The target is an N-acetyltransferase domain-containing protein from Gammaproteobacteria.

Target sequence: MVNENIVIRLAQDVDIPEVKQLLERYHAKNLAGEPRANGFVTTDMTEQQLSELSSAESGVVIAVDRSCDKVIGLLLGGSWEFLSPWPMFKYMASILNEYRYQGKKLDAASSYQYGPICVAEEYRGQGVGELLLEYQRKVFAPRYPVIVTFVNVLNPRSYAFHTRNQFEDVGFFNFNGNKYHMMALPTS

Starting binder sequence: SNEEEQKKAKKKFKGYKRRLKGFKQAIKELNDLEDLKLYKEVLEEEKEFLQKYVKKYLEKHELTEELKELLEEVKKLFKEAIELVEEKIKKN

Modelled complex:
């Protein structure tokens, strides 16, 4: 059941500090006993980088609880070009054409990178993640027909979330000692 | 409409098949006890979610033969995945 106080929208510059804070709250270094399960190894962005992702690509979608005006969820997304400074995303872009989705090779021109998705623990189980995904799909559909993401093999809850939302597992890849599912979804 | 609900159920059951096949492949690679326990916990949660969905579906609809076959495949995959993770936990 969706909480009627939850609003999904694009982040504005005023929201960026809260977006950064939420990302850090669920970063692997801050989760006792669960660093293997969370997969935040390569998505460390500064507030400036988040502001640029938001302004240049509409790549920062947030969930806000209007009853207290707090950012309680986020979903990032960006072009492979924007994300190329991060080694993980540069690597993923370089191997996309080794995978097929719906009979076609993946490539950087026809896809974008989805993630991370974070929902504050107190708001989980209310459909917020699904709302974030649907909003990002609408934002990116004019630009890219395919969504690409990755899920650490050690994170079965994330895998379950993404398969529940119709992401297709297109195969494995390894990066920096970790094994990941590469997953794809049509943007519209 | 009834056709819309049949299409949604088909997507959900096919989604479970994909998810459980992925879980089985991942479990084969796992050796850490805590990682295996997490997979078992998630498998049990997902099994409960499916049981609740099917119960609600049957309150308003009947399963087509196609949906019955898909559901049976999903149930078999759940059994196989749970047995695999439990076997690896016992060996740990």
């Amino acid at each position: 059941m969706v909480n009627e106080n939850i609003v999904i929208r694009l982040a504005q510059d005023v929201d960026i500090p809260e977006v950064k804070q939420l990302l850090e709250r669920y970063h692997a270094k801050n989760l006792a006993g669960e660093p293997r399960a969370n997969g935040f190894v390569t998505t460390d962005m500064t507030e400036q980088q988040l502001s640029e992702l938001s302004s240049a690509e509409s790549g920062v979608v947030i969930a806000v609880d209007r009853s207290c005006d707090k950012v309680i969820g986020l979903l990032l997304g960006g072009s492979w070009e924007f994300l190329s400074p991060w080694p993980m995303f540069k690597y993923m872009a370089s191997i996309l054409n080794e995978y097929r989705y719906q009979g076609k090779k993946l490539d950087a021109a026809s896809s974008y990178q989805y993630g991370p998705i974070c929902v504050a623990e107190e708001y989980r189980g209310q459909g917020v993640g699904e709302l974030l995904l649907e909003y990002q799909r609408k934002v990116f559909a004019p630009r890219y027909p395919v969504i690409v993401t990755f899920v650490n093999v050690l994170n079965p809850r994330s895998y379950a979330f993404h398969t529940r939302n119709q992401f297709e597992d297109v195969g494995f890849f390894n990066f920096n000692g970790n094994k990941y599912h590469m997953m794809a979804l049509p943007t519209s | 409409s009834n056709e819309e609900e049949q299409k949604k159920a088909k997507k959900k059951f096919k989604g479970y098949k994909r998810r459980l096949k992925g879980f089985k492949q991942a479990i084969k690679e796992l050796n850490d006890l805590e990682d295996l326990k997490l997979y078992k916990e998630v498998l049990e949660e997902e099994k409960e979610f499916l049981q609740k969905y099917v119960k609600k579906y049957l309150e308003k609809h009947e399963l087509t033969e196609e949906l019955k076959e898909l559901l049976e495949e999903v149930k078999k995959l759940f059994k196989e995945a749970i047995e695999l993770v439990e076997e690896k936990i016992k060996k740990n």

All structures and shifts in binding described here are computed, not measured.

The first mutant is Lys11→Arg + Lys17→Leu + Phe23→Val, all in the binder's first helix. Lys11 grazes target Gln166, Lys17 has no lasting partner, and Phe23 rests against target Pro156 and Tyr159. Predicted binding is sharply reduced, with no reliable placement of the binder, so the starting sequence remains the working design. Valine probably cannot fill the space between two target rings as phenylalanine does, though the three changes cannot be separated.

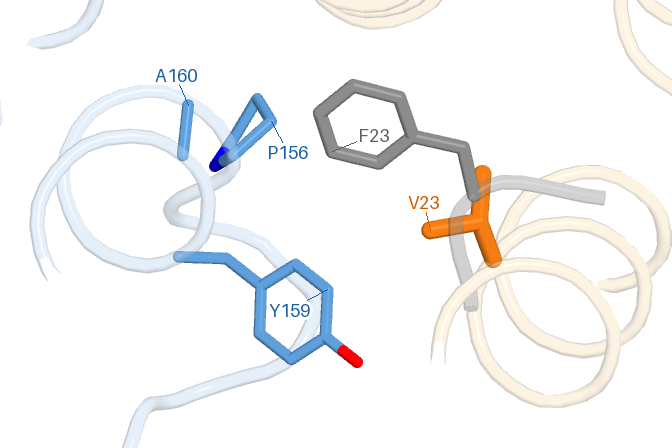
Phe23→Val beside target Pro156, Tyr159 and Ala160, with the old side chain gray, the new one orange and target residues blue. The close-ups each come from a single predicted structure, whose polar contacts are dashed; some don't hold up in repeat predictions, and the text doesn't count them.

Asp35→His, in the second helix, replaces a carboxylate that forms a salt bridge with target Arg36. Predicted binding is essentially unchanged, and Asp35 stays. The histidine lies against target Leu154 instead, so either that contact compensates or the bridge is worth little.

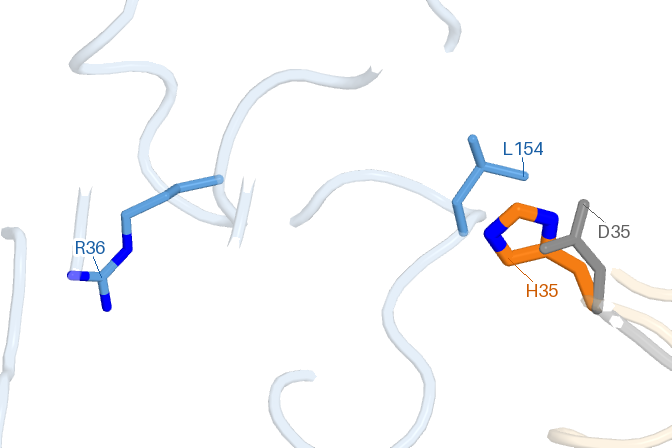
Asp35→His with target Arg36 and Leu154.

Gly15→Ala adds a methyl group in the first helix, where the glycine just reaches target Thr163. This mutant is a better predicted binder and becomes the working design. Ala15 only brushes target Thr163 and Gln166, which hardly explains the gain. Alanine favors helical structure much more than glycine does, so it may steady this part of the binding helix.

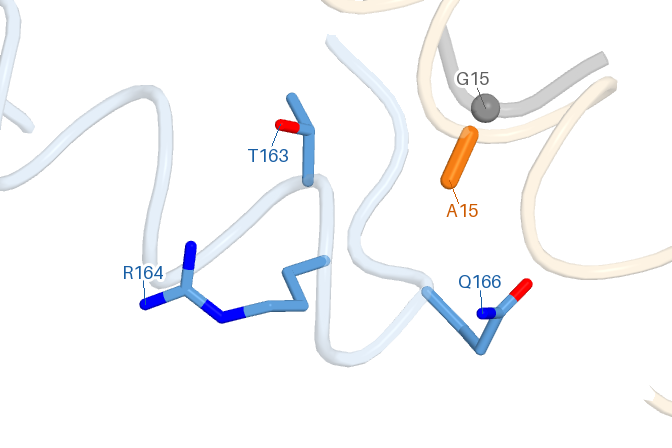
Gly15→Ala with target Thr163, Arg164 and Gln166.

Gly22→Asn + Tyr39→Lys + Glu41→Leu spans both helices. Gly22, in the first, lightly touches target Tyr159, Asp169 and His181. In the second, Tyr39 hydrogen-bonds to the backbone of target Val153 and leans on Pro156, while Glu41 pairs with target Arg157. The combination is computed to be strongly unfavorable and is dropped. No dependable bound arrangement emerges. Trading an aromatic ring for a charge beside the target's proline is a plausible cause, but the other changes may contribute.

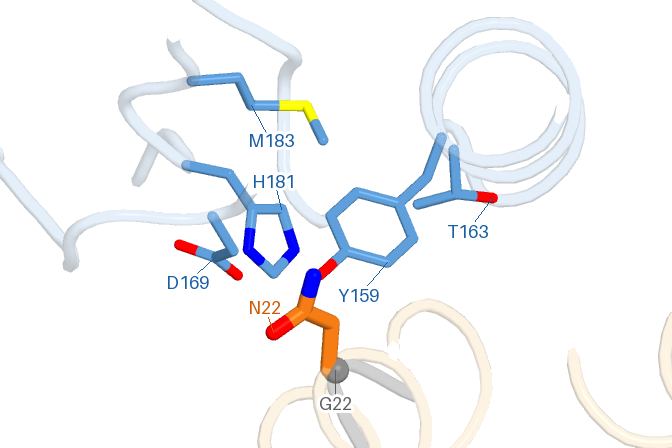
Gly22→Asn, overlaid on the earlier design's pose, with target Tyr159, Thr163, Asp169, His181 and Met183.

Next comes Arg19→Gln + Tyr39→Ile + Glu45→Trp. Arg19, in the first helix, lies over target Ala160 and Thr163, hydrogen-bonds to that threonine, and sits near the like charge of target Arg164. Tyr39 engages target Val153 and Pro156, and Glu45, further along the second helix, forms a salt bridge with target Arg157. The mutant badly underperforms in silico and is set aside. Without a trustworthy model of the complex, the cause is uncertain, although the ring at binder position 39 is again among the losses.

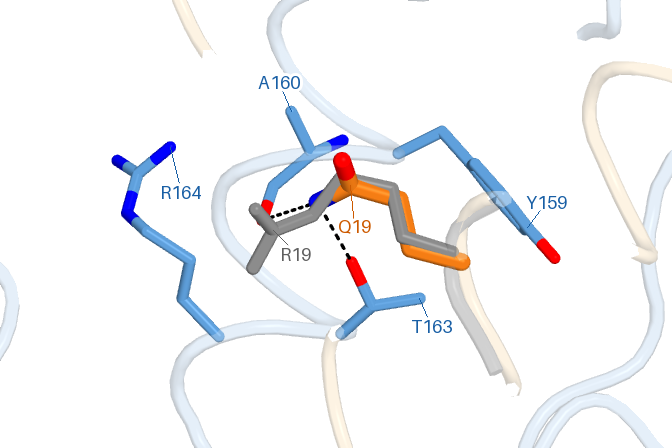
Arg19→Gln with target Tyr159, Ala160, Thr163 and Arg164.

Arg19→His + Phe23→Ile + Leu38→Lys alters the arginine over target Ala160 and Thr163, along with two binder residues that cover target Pro156, one from each helix. It is predicted to destabilize the complex severely, and the working design stands. The binder finds no well-defined position. I suspect that removing a ring and introducing a charge spoils the nonpolar cover over the proline, but no single change can be blamed.

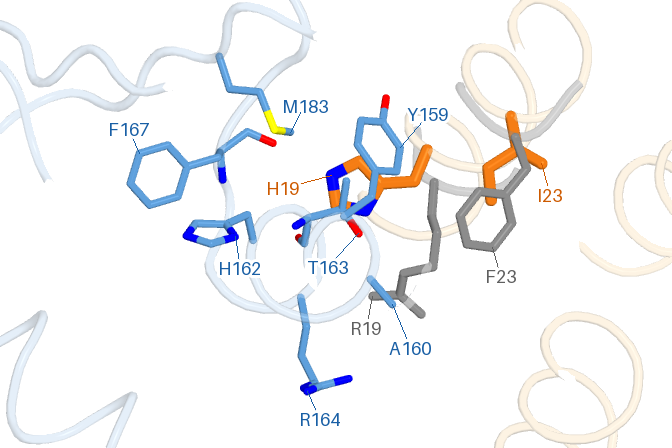
Arg19→His + Phe23→Ile, overlaid on the earlier design's pose, with target residues including Tyr159, Ala160, Thr163 and Arg164.

Arg19→Ile changes that arginine alone, removing its hydrogen bond to target Thr163 and its charge near target Arg164. Predicted binding is improved, and the change is carried forward. Ile19 keeps the packing against target Ala160 and Thr163. Nearby, binder Arg18 settles onto Thr163 and binder Glu46 forms a salt bridge with Arg164, while binder Gln25 and Glu29 lose their packing on target Phe172 and Lys179, respectively. A compact hydrophobic side chain probably suits the methyl groups of this patch while relieving the repulsion between arginines.

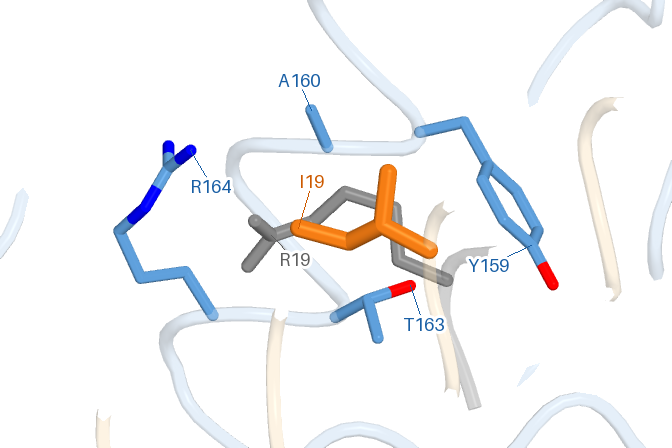
Arg19→Ile with target Tyr159, Ala160, Thr163 and Arg164.

Arg18→Lys + Gly22→Thr + Tyr39→Phe again involves both helices. Arg18 lies against target Thr163 and hydrogen-bonds to its backbone and to target Gln166. Gly22 skims target Tyr159 and His181, and Tyr39 still contacts the target's Val153 backbone and Pro156. This mutant outperforms the working design in silico and replaces it.

Lys18 retains only the packing on Thr163, Thr22 both touches and hydrogen-bonds to Tyr159, and Phe39 sits against target Leu154 and Pro156. Binder Ala15, Tyr16 and Glu46 gain packing on target Thr163, Arg164 and Ala160, respectively, while binder Glu29 loses a salt bridge to target Lys179. A closer overall fit seems to outweigh the lost polar contacts, though the credit belongs to the three changes together.

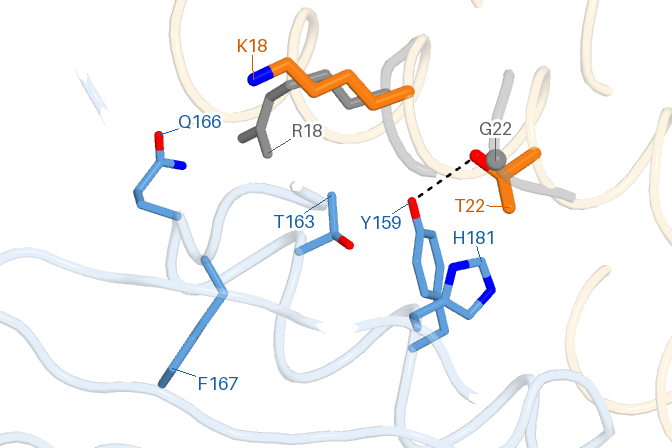
Arg18→Lys + Gly22→Thr with target Tyr159, Thr163, Gln166, Phe167 and His181.

Ile19→Tyr puts an aromatic ring where the isoleucine meets target Ala160 and Thr163. The result is a far poorer predicted binder, so Ile19 is retained. The tyrosine keeps both contacts and adds target Tyr159, but binder Lys18 loses its hold on Thr163. The ring may be too bulky to let the helices sit closely, even though it reaches more of the target.

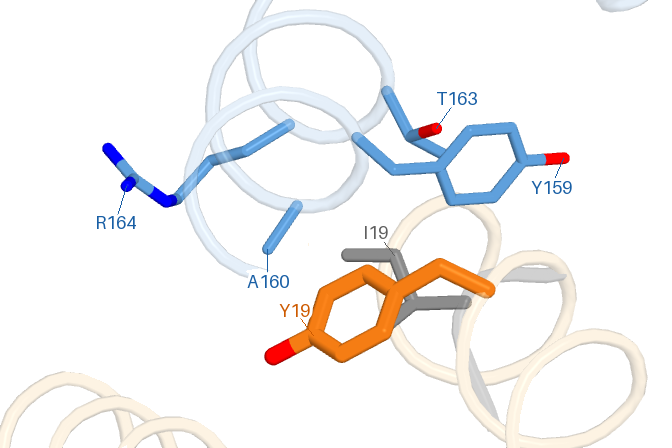
Ile19→Tyr with target Tyr159, Ala160, Thr163 and Arg164.

Val42→Trp enlarges a second-helix residue that nestles against target Pro156 and Arg157. Predicted binding is greatly reduced, and the valine stays. The mutant has no convincing docked arrangement, most likely because an indole cannot fit into the space that valine occupies.

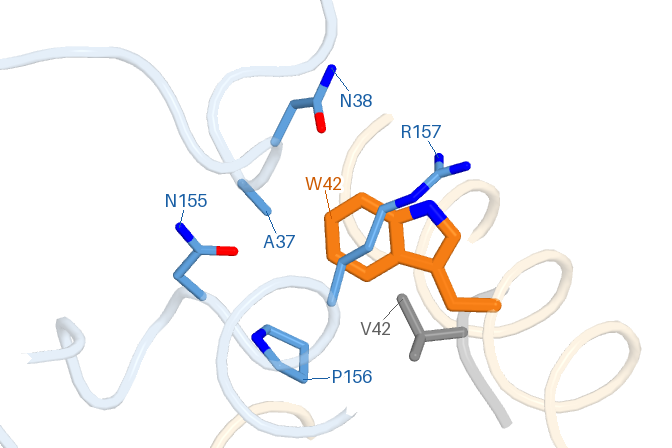
Val42→Trp with target Ala37, Asn38, Asn155, Pro156 and Arg157.

Leu67→Asn lies in the binder's third helix, where the leucine makes no persistent contact with the target. The change is computed to be about neutral and is not kept. Asparagine finds no target partner either, consistent with a position outside the interface.

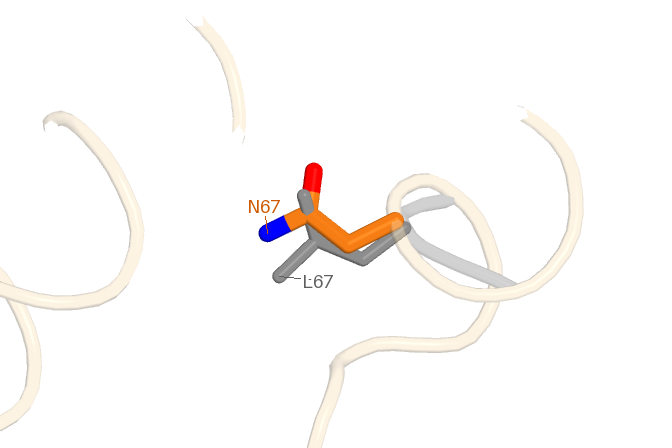
Leu67→Asn, with no target residue near enough to draw.

Glu45→Arg reverses the charge of a residue paired with target Arg157. Predicted binding is about the same, and the working design keeps its glutamate. Arg45 places a positive charge near Arg157 with no evident penalty, suggesting that the original bridge contributes little, perhaps because water screens these charges.

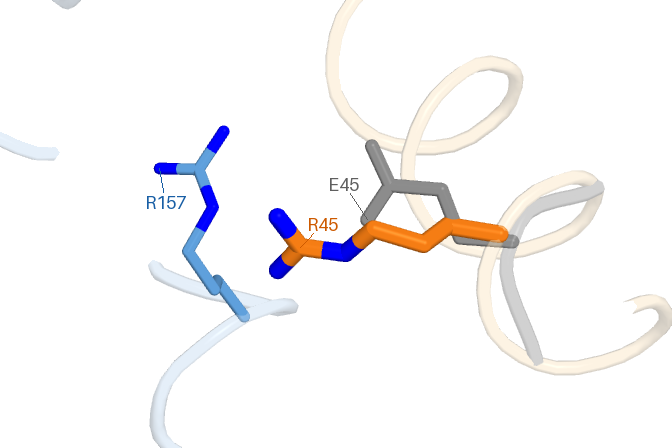
Glu45→Arg with target Arg157.

Glu45→Tyr replaces the same partner of target Arg157 with an uncharged ring. It performs on a par with the working design in silico and is not adopted. Tyr45 makes only glancing contact with target Gly125, while binder Phe49 gains packing against target Arg164. Neither contact appears to bring a net benefit.

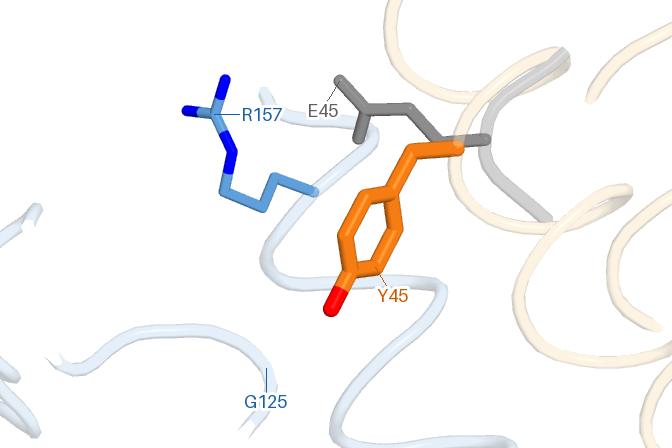
Glu45→Tyr with target Gly125 and Arg157.

Glu45→Lys exchanges the carboxylate facing target Arg157 for a flexible amine. It is predicted neither to stabilize nor to destabilize the complex appreciably, so Glu45 remains. The lysine has no consistent target contact. Together with the arginine and tyrosine mutants, this points to a tolerant position.

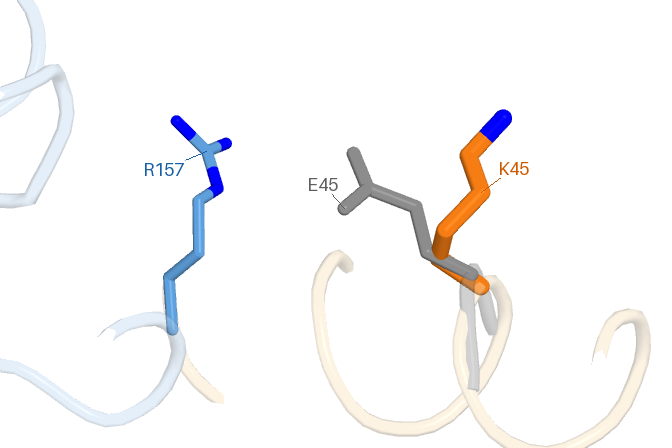
Glu45→Lys with target Arg157.

Asp35→Thr changes an aspartate that now both pairs with target Arg36 and rests on target Leu154. Predicted binding is effectively unchanged, and the change is left out. Thr35 loses the bridge and only grazes Leu154. Since histidine is also tolerated here, the charge pair is probably dispensable.

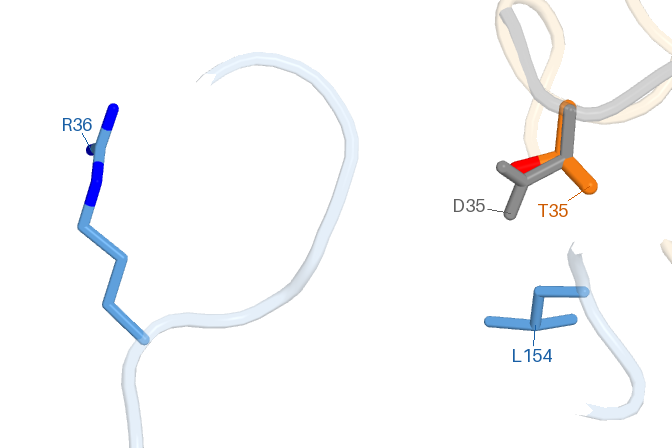
Asp35→Thr with target Arg36 and Leu154.

The best design overall carries Gly15→Ala + Arg18→Lys + Arg19→Ile + Gly22→Thr + Tyr39→Phe. It is a far better predicted binder than the starting design, and its interface is modelled with confidence.

Final binder sequence: SNEEEQKKAKKKFKAYKKILKTFKQAIKELNDLEDLKLFKEVLEEEKEFLQKYVKKYLEKHELTEELKELLEEVKKLFKEAIELVEEKIKKN

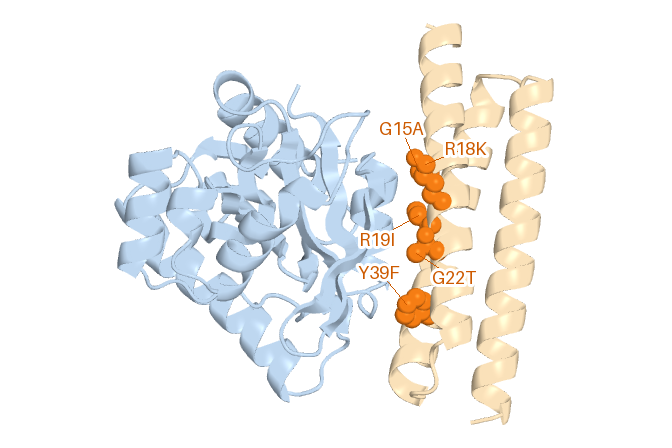
The whole final complex, with the target pale blue, the binder pale orange and side chains that differ from the start as orange spheres.

The predictions favor a binder whose two contacting helices fit closely around the target's helical stretch from Pro156 to Arg164. Binder Phe23, Leu38, Phe39 and Val42 form a nonpolar cover over target Pro156. Position 19 does best with a compact hydrophobic side chain against target Ala160 and Thr163, and position 15 prefers alanine to glycine. Thr22, which hydrogen-bonds to target Tyr159, is favored in combination with Lys18 and Phe39. Binder Glu41 and Glu46 supply negative charges to target Arg157 and Arg164, though neither is tested alone, whereas the salt bridges from binder positions 35 and 45 each appear optional.

The clearest things to avoid are bulky aromatics at binder positions 19 and 42, and probably a positive charge at 19 beside target Arg164. The predictions also argue against removing the rings at binder positions 23 and 39 or placing a charge at 38, although that evidence comes only from mutants with several changes.